The target was bacterial GDP-mannose pyrophosphatase.

Target sequence: MSEENPWQVRRCTQVYDNPWLSLEHNDVINPAGKDGIYGVVRFKTKAVAILPIDEQGFTWLVGQYRFAVDQYHWELPMGGAPLGEAPLACAQRELAEETGLIAESWQLLQTLHLSNSVTDEQGFIYLAKGLTQGAAAPEETEQLQVQRIEATTALQWVMDGKITDAMTVAALQGARLRGLI

Starting binder: SLAEFRRSPEFRRAVEILRRIAEKYGYEVPRWKLMARAVVVKAYGGSLEPEGLEAYWKRIYGYR

Here is the predicted structure of the unmutated complex.
Amino acid sequence: MSEENPWQVRRCTQVYDNPWLSLEHNDVINPAGKDGIYGVVRFKTKAVAILPIDEQGFTWLVGQYRFAVDQYHWELPMGGAPLGEAPLACAQRELAEETGLIAESWQLLQTLHLSNSVTDEQGFIYLAKGLTQGAAAPEETEQLQVQRIEATTALQWVMDGKITDAMTVAALQGARLRGLI
Amino acid sequence: SLAEFRRSPEFRRAVEILRRIAEKYGYEVPRWKLMARAVVVKAYGGSLEPEGLEAYWKRIYGYR
Repeated sequence: MSEENPWQVRRCTQVYDNPWLSLEHNDVINPAGKDGIYGVVRFKTKAVAILPIDEQGFTWLVGQYRFAVDQYHWELPMGGAPLGEAPLACAQRELAEETGLIAESWQLLQTLHLSNSVTDEQGFIYLAKGLTQGAAAPEETEQLQVQRIEATTALQWVMDGKITDAMTVAALQGARLRGLI
Repeated sequence: SLAEFRRSPEFRRAVEILRRIAEKYGYEVPRWKLMARAVVVKAYGGSLEPEGLEAYWKRIYGYR
């Protein structure tokens, strides 16, 4: 079977745009040779998540209300890297801003596409070790909660369906498979 | 140590420079984020001079 692109775009129209994403409508000829449409969400940032692990086997989760899914979620520290910011630099910034942590050791564990049939969003998961509490953490009134929790307990929350953020799920399960937790 | 840095005149200066940069670009950024950014720049070997802090700012907000 050929891995060459079987799609043909007849016309691409940007139908929405904001600072974080755009939505395009494509009139296409699909792989079956038929007329069709394809909507794509184009991201202006890369998703970056950090798995901090201290020498006692603890990690940090950030709790916040997620507007897009109308739910309160506990997740790894994460944020968006503008396309000009290196994912590692973003990871270092987001970890410090959300938890106050600075790390001596950084390793890219995993890359992924969040939903490759709908969007081009890419994800980058970093392991952070050699942790020091060196930066200011968010104030309580910023409605961002932080908890230090055993990594194995966080993984159990993934297995129990209490954590459903894709980056967090991939990071904790992947860390287990790699023998990191 | 980063604890010593956070108590230093250098840290206070860096935070103030970042505050002025935020004002210049029309952003309202909480002071605790400005403080965290100053620590990140110091911790990872960046420049705390005004030019370095502005370059850092432009990267995280997508300016060229």

None of these binders was made or assayed, and every structure and outcome is a computed prediction.

## Round 1: Val40 and Gly62

The starting binder, the first reference for comparison, received tyrosine in place of Val40 and isoleucine in place of Gly62. Val40, in helix 3, had rested against target Arg93, while Gly62, in helix 4, grazed target Pro82. Predicted binding was far weaker, with no reliable pose. Tyrosine may have been too bulky, although the replacements were not separated.

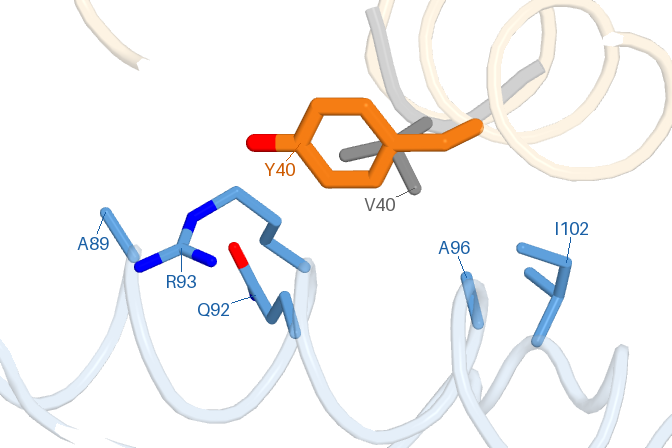
Tyrosine in place of Val40 and isoleucine in place of Gly62, with old side chains gray, new ones orange and target residues, including Arg93 and Ala96, blue. In every panel, a dashed line is a polar contact in that particular model; the text goes by what most predictions agree on, which may be fewer bonds.

## Round 2: Trp32

Valine went in place of Trp32, a helix 3 residue lying against target Glu97, Ala137, Pro138 and Glu142. The score was essentially unchanged, and the reference stayed. Valine contacted target Ala136 and Pro138, suggesting that a smaller nonpolar group could serve here.

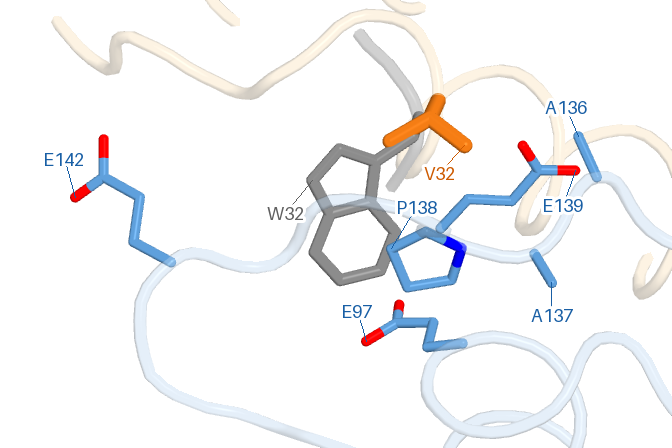
Valine in place of Trp32, with target Glu97, Ala136, Ala137 and Pro138.

## Round 3: Ile60 and Gly62

Helix 4 received valine in place of Ile60, which had contacted target Arg93, and arginine in place of Gly62, near target Pro82. The variant was inferior by the score. Val60 touched target Glu85 and Arg93, Arg62 reached target Gly84, and binder Trp32 gained target Thr141. These added contacts did not explain the decline.

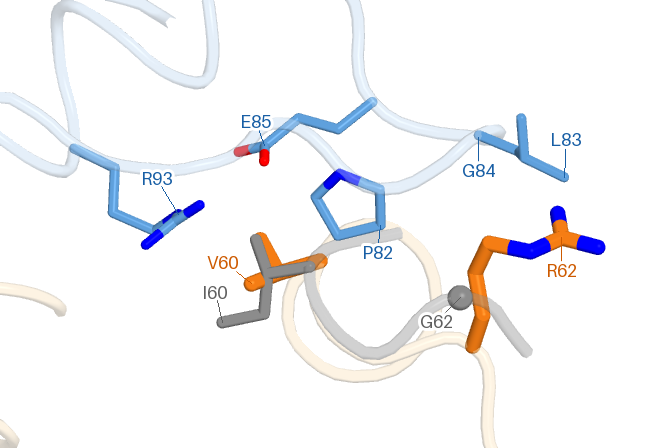
Valine in place of Ile60 and arginine in place of Gly62, with target Gly84, Glu85 and Arg93.

## Round 4: Val40 and Ala43

This round put phenylalanine in place of Val40 and valine in place of Ala43, helix 3 residues that had met target Arg93 and Ile102, respectively. The variant was predicted to bind far more weakly and could not be placed with confidence. Enlarging two neighbors on one helical face probably crowded the interface.

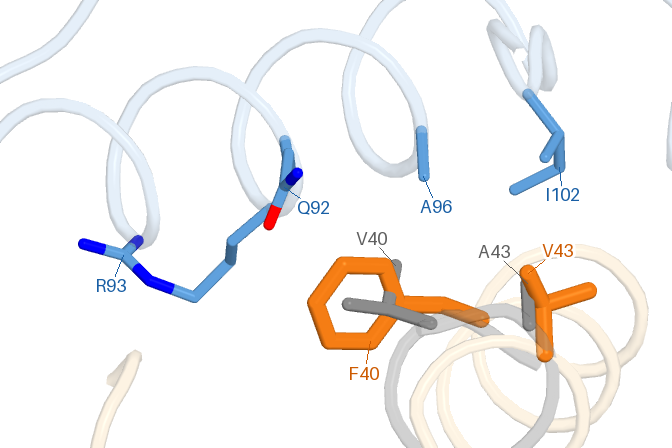
Phenylalanine in place of Val40 and valine in place of Ala43, with target Arg93, Ala96 and Ile102.

## Round 5: Val39 and Tyr44

Leucine went in place of both Val39 and Tyr44 in helix 3. Val39 had touched target Ile102 and Ala135. Tyr44 had nestled against target Gln92, Ile102 and Trp106 and hydrogen-bonded to the backbone of target Ala103. By the score, the result was far inferior, and its pose was uncertain. Leucine lacks tyrosine's ring and hydroxyl, a plausible cause, though Leu39 may have contributed.

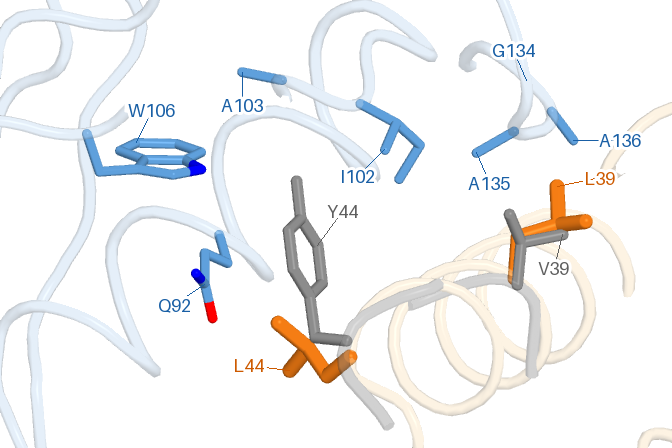
Leucine in place of Val39 and Tyr44, overlaid on the reference pose, with target Ile102, Ala103, Trp106 and Ala135.

## Round 6: Ala36 and Ala43

Helix 3 took isoleucine in place of Ala36, beside target Glu97, and leucine in place of Ala43, beside target Ile102. Predicted binding weakened.

The binder shifted: Ile36 met target Ala136 and Glu140, while Leu43 stayed on Ile102. Binder Arg6 gained a salt bridge to Glu140, binder Leu2 left Ile102, and binder Trp32 traded target Glu97 and Pro138 for Gln143 and Leu144. The larger side chains apparently pushed the helix out of its seat.

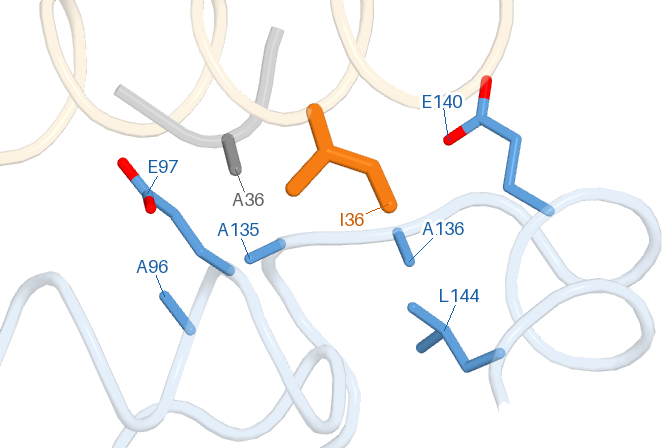
Isoleucine in place of Ala36, with target Glu97, Ala136 and Glu140.

## Round 7: Lys33

The sole replacement was isoleucine in place of Lys33, in helix 3, which had only brushed target Glu97. The variant was far inferior by the score, and no dependable pose emerged. So light a contact did not explain this, though lysine's positive charge may have complemented the acidic surface nearby.

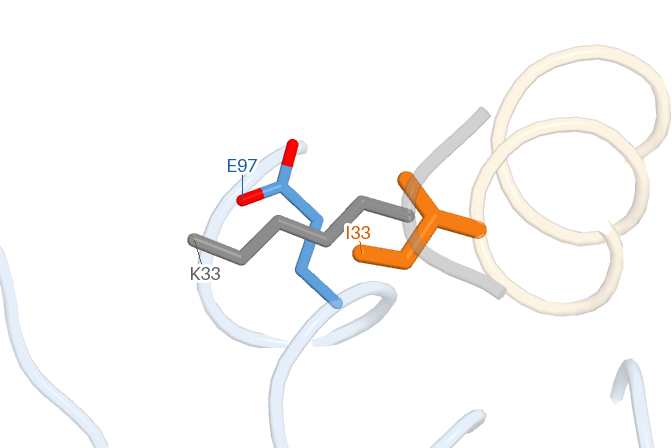
Isoleucine in place of Lys33, with target Glu97.

## Round 8: Val40

Methionine was tried in place of Val40, the neighbor of target Arg93. Binding was predicted to be much weaker, and the binder's placement was unresolved. This single replacement suggested that the site suited a short, branched side chain better than a long one.

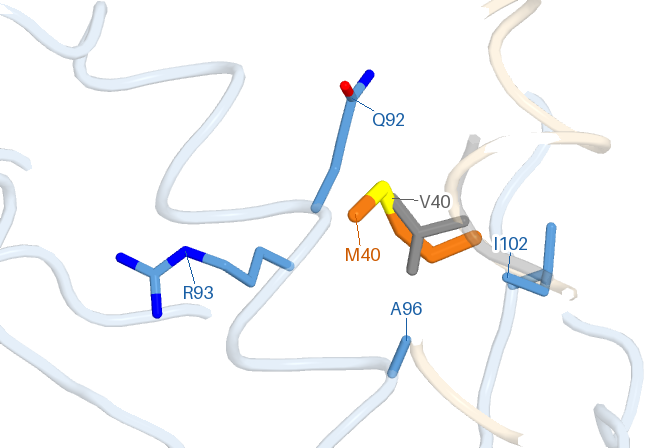
Methionine in place of Val40, with target Gln92, Arg93, Ala96 and Ile102.

## Round 9: Pro30 and Val40

Methionine in place of Val40, at target Arg93, was now paired with valine in place of Pro30, a loop residue skimming target Glu142. The pair scored as far inferior to the reference.

Val30 grazed target Thr141 and Glu142, and Met40 contacted target Arg93 and Ala96. Binder Val39 gained target Gly134, but binder Tyr44 lost target Trp106. Methionine's length may have disturbed the tyrosine one helical turn away.

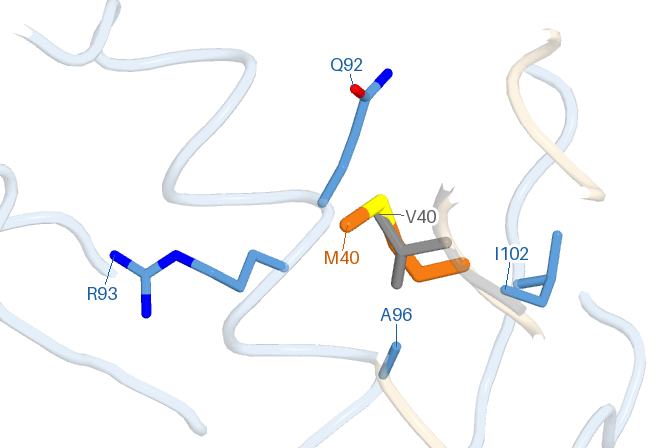
Methionine in place of Val40, shown with target Arg93 and Ala96.

## Round 10: Tyr44 and Tyr56

Threonine went in place of Tyr44, and lysine in place of Tyr56. Tyr44 had engaged target Gln92, Ile102, Ala103 and Trp106, whereas Tyr56, in helix 4, scarcely reached target Arg93. Predicted binding fell sharply, leaving no trustworthy pose. As in round 5, removing Tyr44 was the likely but unisolated cause.

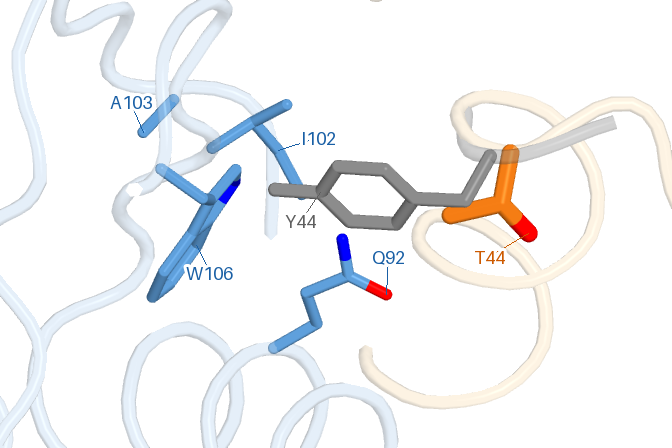
Threonine in place of Tyr44, overlaid on the reference pose, with target Gln92, Ile102, Ala103 and Trp106.

## Round 11: Glu10

Helix 2 received alanine in place of Glu10, which had no consistent target contact. The variant scored about level with the reference and was not kept. Alanine made no lasting contact either, which probably explained the indifference.

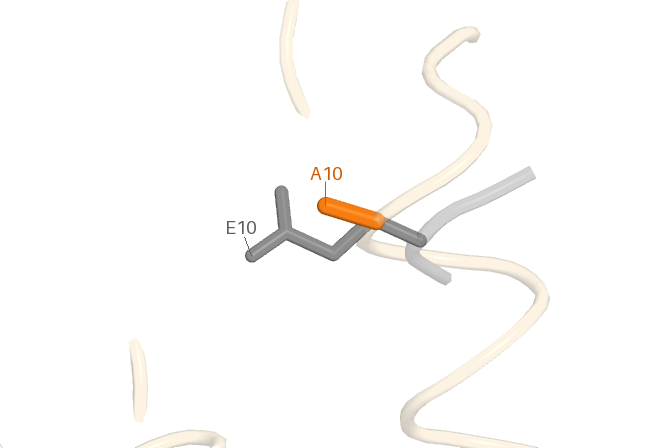
Alanine in place of Glu10, with no target residue near enough to draw.

## Round 12: Arg37

Tyrosine went in place of Arg37, which had formed a salt bridge from helix 3 to target Glu97. The variant was predicted to bind more tightly and became the reference. Tyr37 lay against target Arg93, while binder Ala36 lost its contact with Glu97. An aromatic ring can pack along an arginine side chain, and that seemingly outweighed the salt bridge.

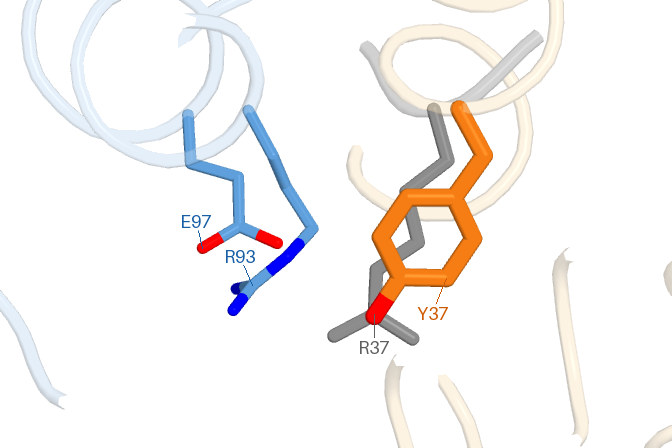
Tyrosine in place of Arg37, with target Arg93 and Glu97.

## Round 13: Trp57

Phenylalanine was tried in place of Trp57, a helix 4 residue without steady target contact. Predicted binding hardly changed, so the reference stood. Phe57 also stayed off the target, and binder Trp32 lost target Ala137, apparently at little cost.

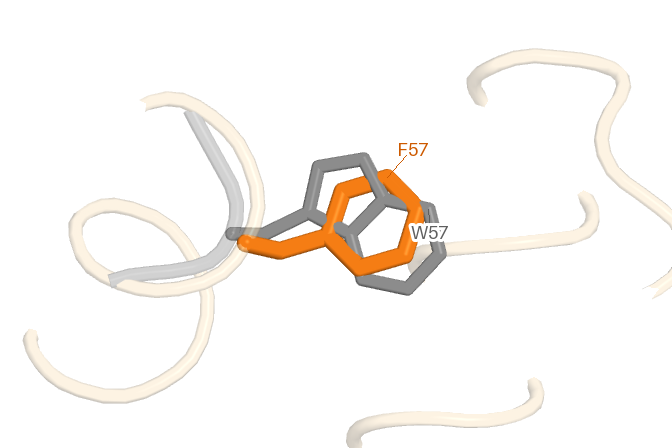
Phenylalanine in place of Trp57, with no target residue in drawing range.

## Round 14: Ile21 and Ala36

Valine went in place of both Ile21 and Ala36. Ile21, in helix 2, had no regular target partner, and Ala36 now only grazed target Ala135 and Ala136. Superior by the score, this variant became the reference.

Val21 remained off the interface, while Val36 settled against target Ala96 and Glu97. Binder Trp32 gained target Thr141 and lost Ala137. Valine may have filled a gap too small for the isoleucine of round 6, but neither replacement at position 36 was tested alone.

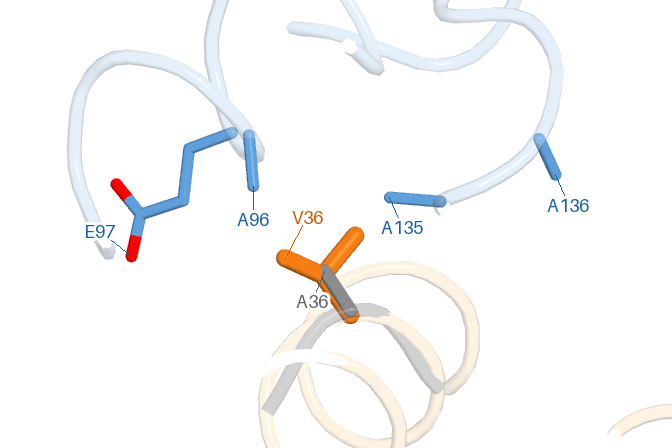
Valine in place of Ala36, with target Ala96, Glu97, Ala135 and Ala136.

## Round 15: Arg31 and Trp57

This round combined glutamate in place of Arg31, in helix 3, with phenylalanine in place of Trp57. Neither old residue had touched the target consistently. Predicted binding tightened, and both replacements entered the reference.

The new residues made no steady contacts themselves. However, binder Tyr37 gained a hydrogen bond to target Glu97, binder Arg59 met target Gly84, and binder Leu2 left target Gly134. The benefit was presumably indirect. Phe57 alone had been neutral in an earlier reference, hinting at Glu31 or the combination.

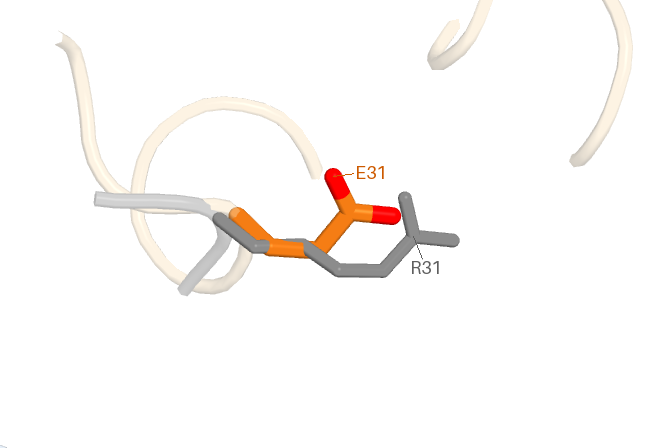
Glutamate in place of Arg31, with no target residue close enough to show.

## Round 16: Leu2 and Tyr44

The binder received valine in place of Leu2, in helix 1, and leucine in place of Tyr44. Both old residues had touched target Ile102, with Tyr44 also engaging target Gln92, Ala103 and Trp106. The variant was far inferior by the score and lacked a credible pose. Every variant without Tyr44 had fared similarly, implicating its loss, although each carried a second replacement.

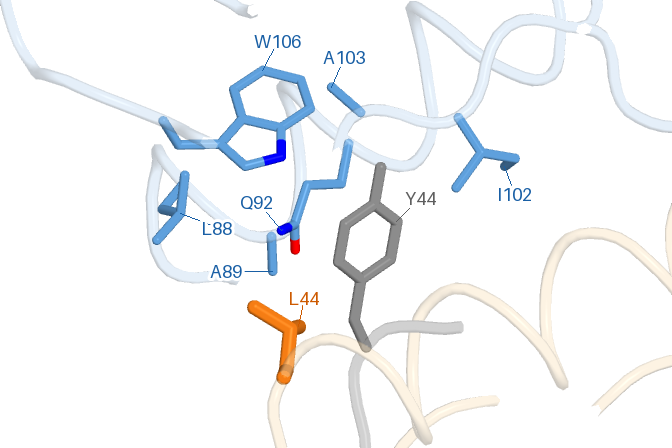
Leucine in place of Tyr44, with target Gln92, Ile102, Ala103 and Trp106.

## Round 17: Arg6

Aspartate went in place of Arg6, which had hydrogen-bonded from helix 1 to the backbone of target Gly134. The variant was predicted to bind more weakly. Asp6 touched target Ala135, but the hydrogen bond was gone. Losing arginine's reach or reversing its charge may have been responsible.

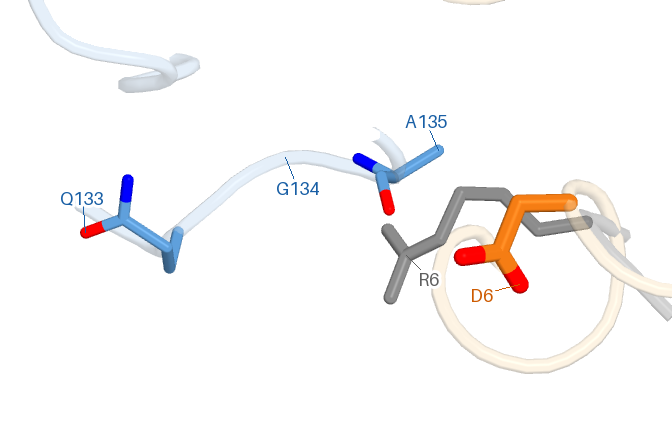
Aspartate in place of Arg6, with target Gln133, Gly134 and Ala135.

## Round 18: Arg6 and Ile60

Glutamine was put in place of both Arg6, bonded to target Gly134, and Ile60, resting on target Arg93. By the score, the result was inferior. Gln6 kept the backbone hydrogen bond and Gln60 still touched Arg93, so the contacts offered no explanation. Arginine's charge or isoleucine's nonpolar surface may have mattered.

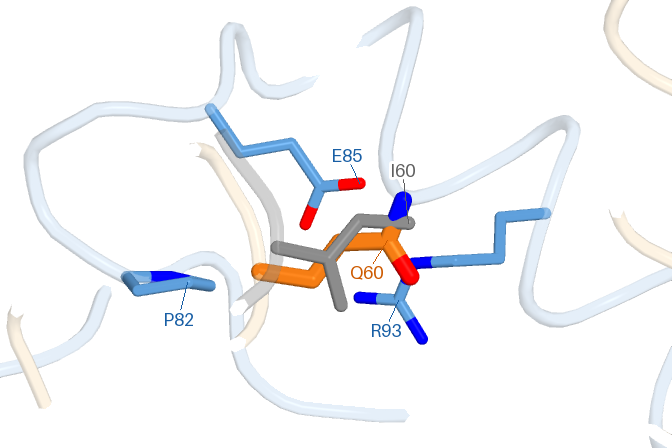
Glutamine in place of Ile60, with target Pro82, Glu85 and Arg93.

## The final design and the target's preferences

The best design was the reference from round 15, far superior to the start by the score and with a confidently predicted interface. It carried valine in place of Ile21 and Ala36, glutamate in place of Arg31, tyrosine in place of Arg37 and phenylalanine in place of Trp57.

Final binder: SLAEFRRSPEFRRAVEILRRVAEKYGYEVPEWKLMVYAVVVKAYGGSLEPEGLEAYFKRIYGYR

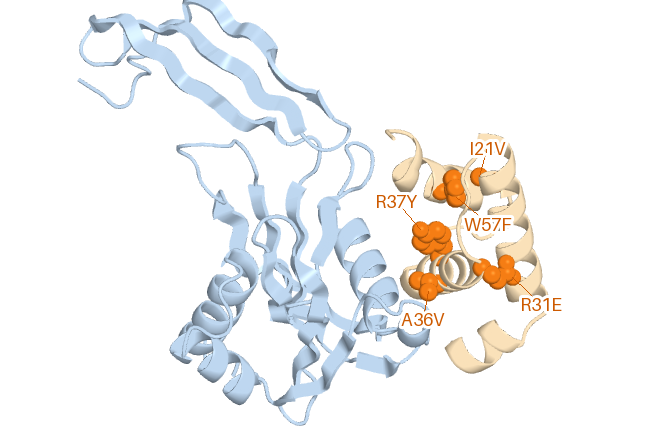
The final complex, with the target pale blue, the binder pale orange and side chains differing from the start as orange spheres.

The predictions favored an interface carried by binder helix 3, with tyrosine at 44 against target Gln92, Ile102, Trp106 and the Ala103 backbone, and tyrosine at 37 spanning target Arg93 and Glu97. Between these, they favored compact nonpolar binder residues: valine at 36, 39 and 40, and alanine at 43. Around this center, the best binder kept Leu2 on target Ile102, Arg6 at the target Gly134 backbone and Ile60 on target Arg93. Binder position 32 accepted either tryptophan or valine.

The predictions argued most directly against methionine at binder position 40, isoleucine at 33 and aspartate at 6. Paired replacements also cautioned against aromatic rings at 40, removing Tyr44, enlarging Ala43, and making Ile60 smaller or polar.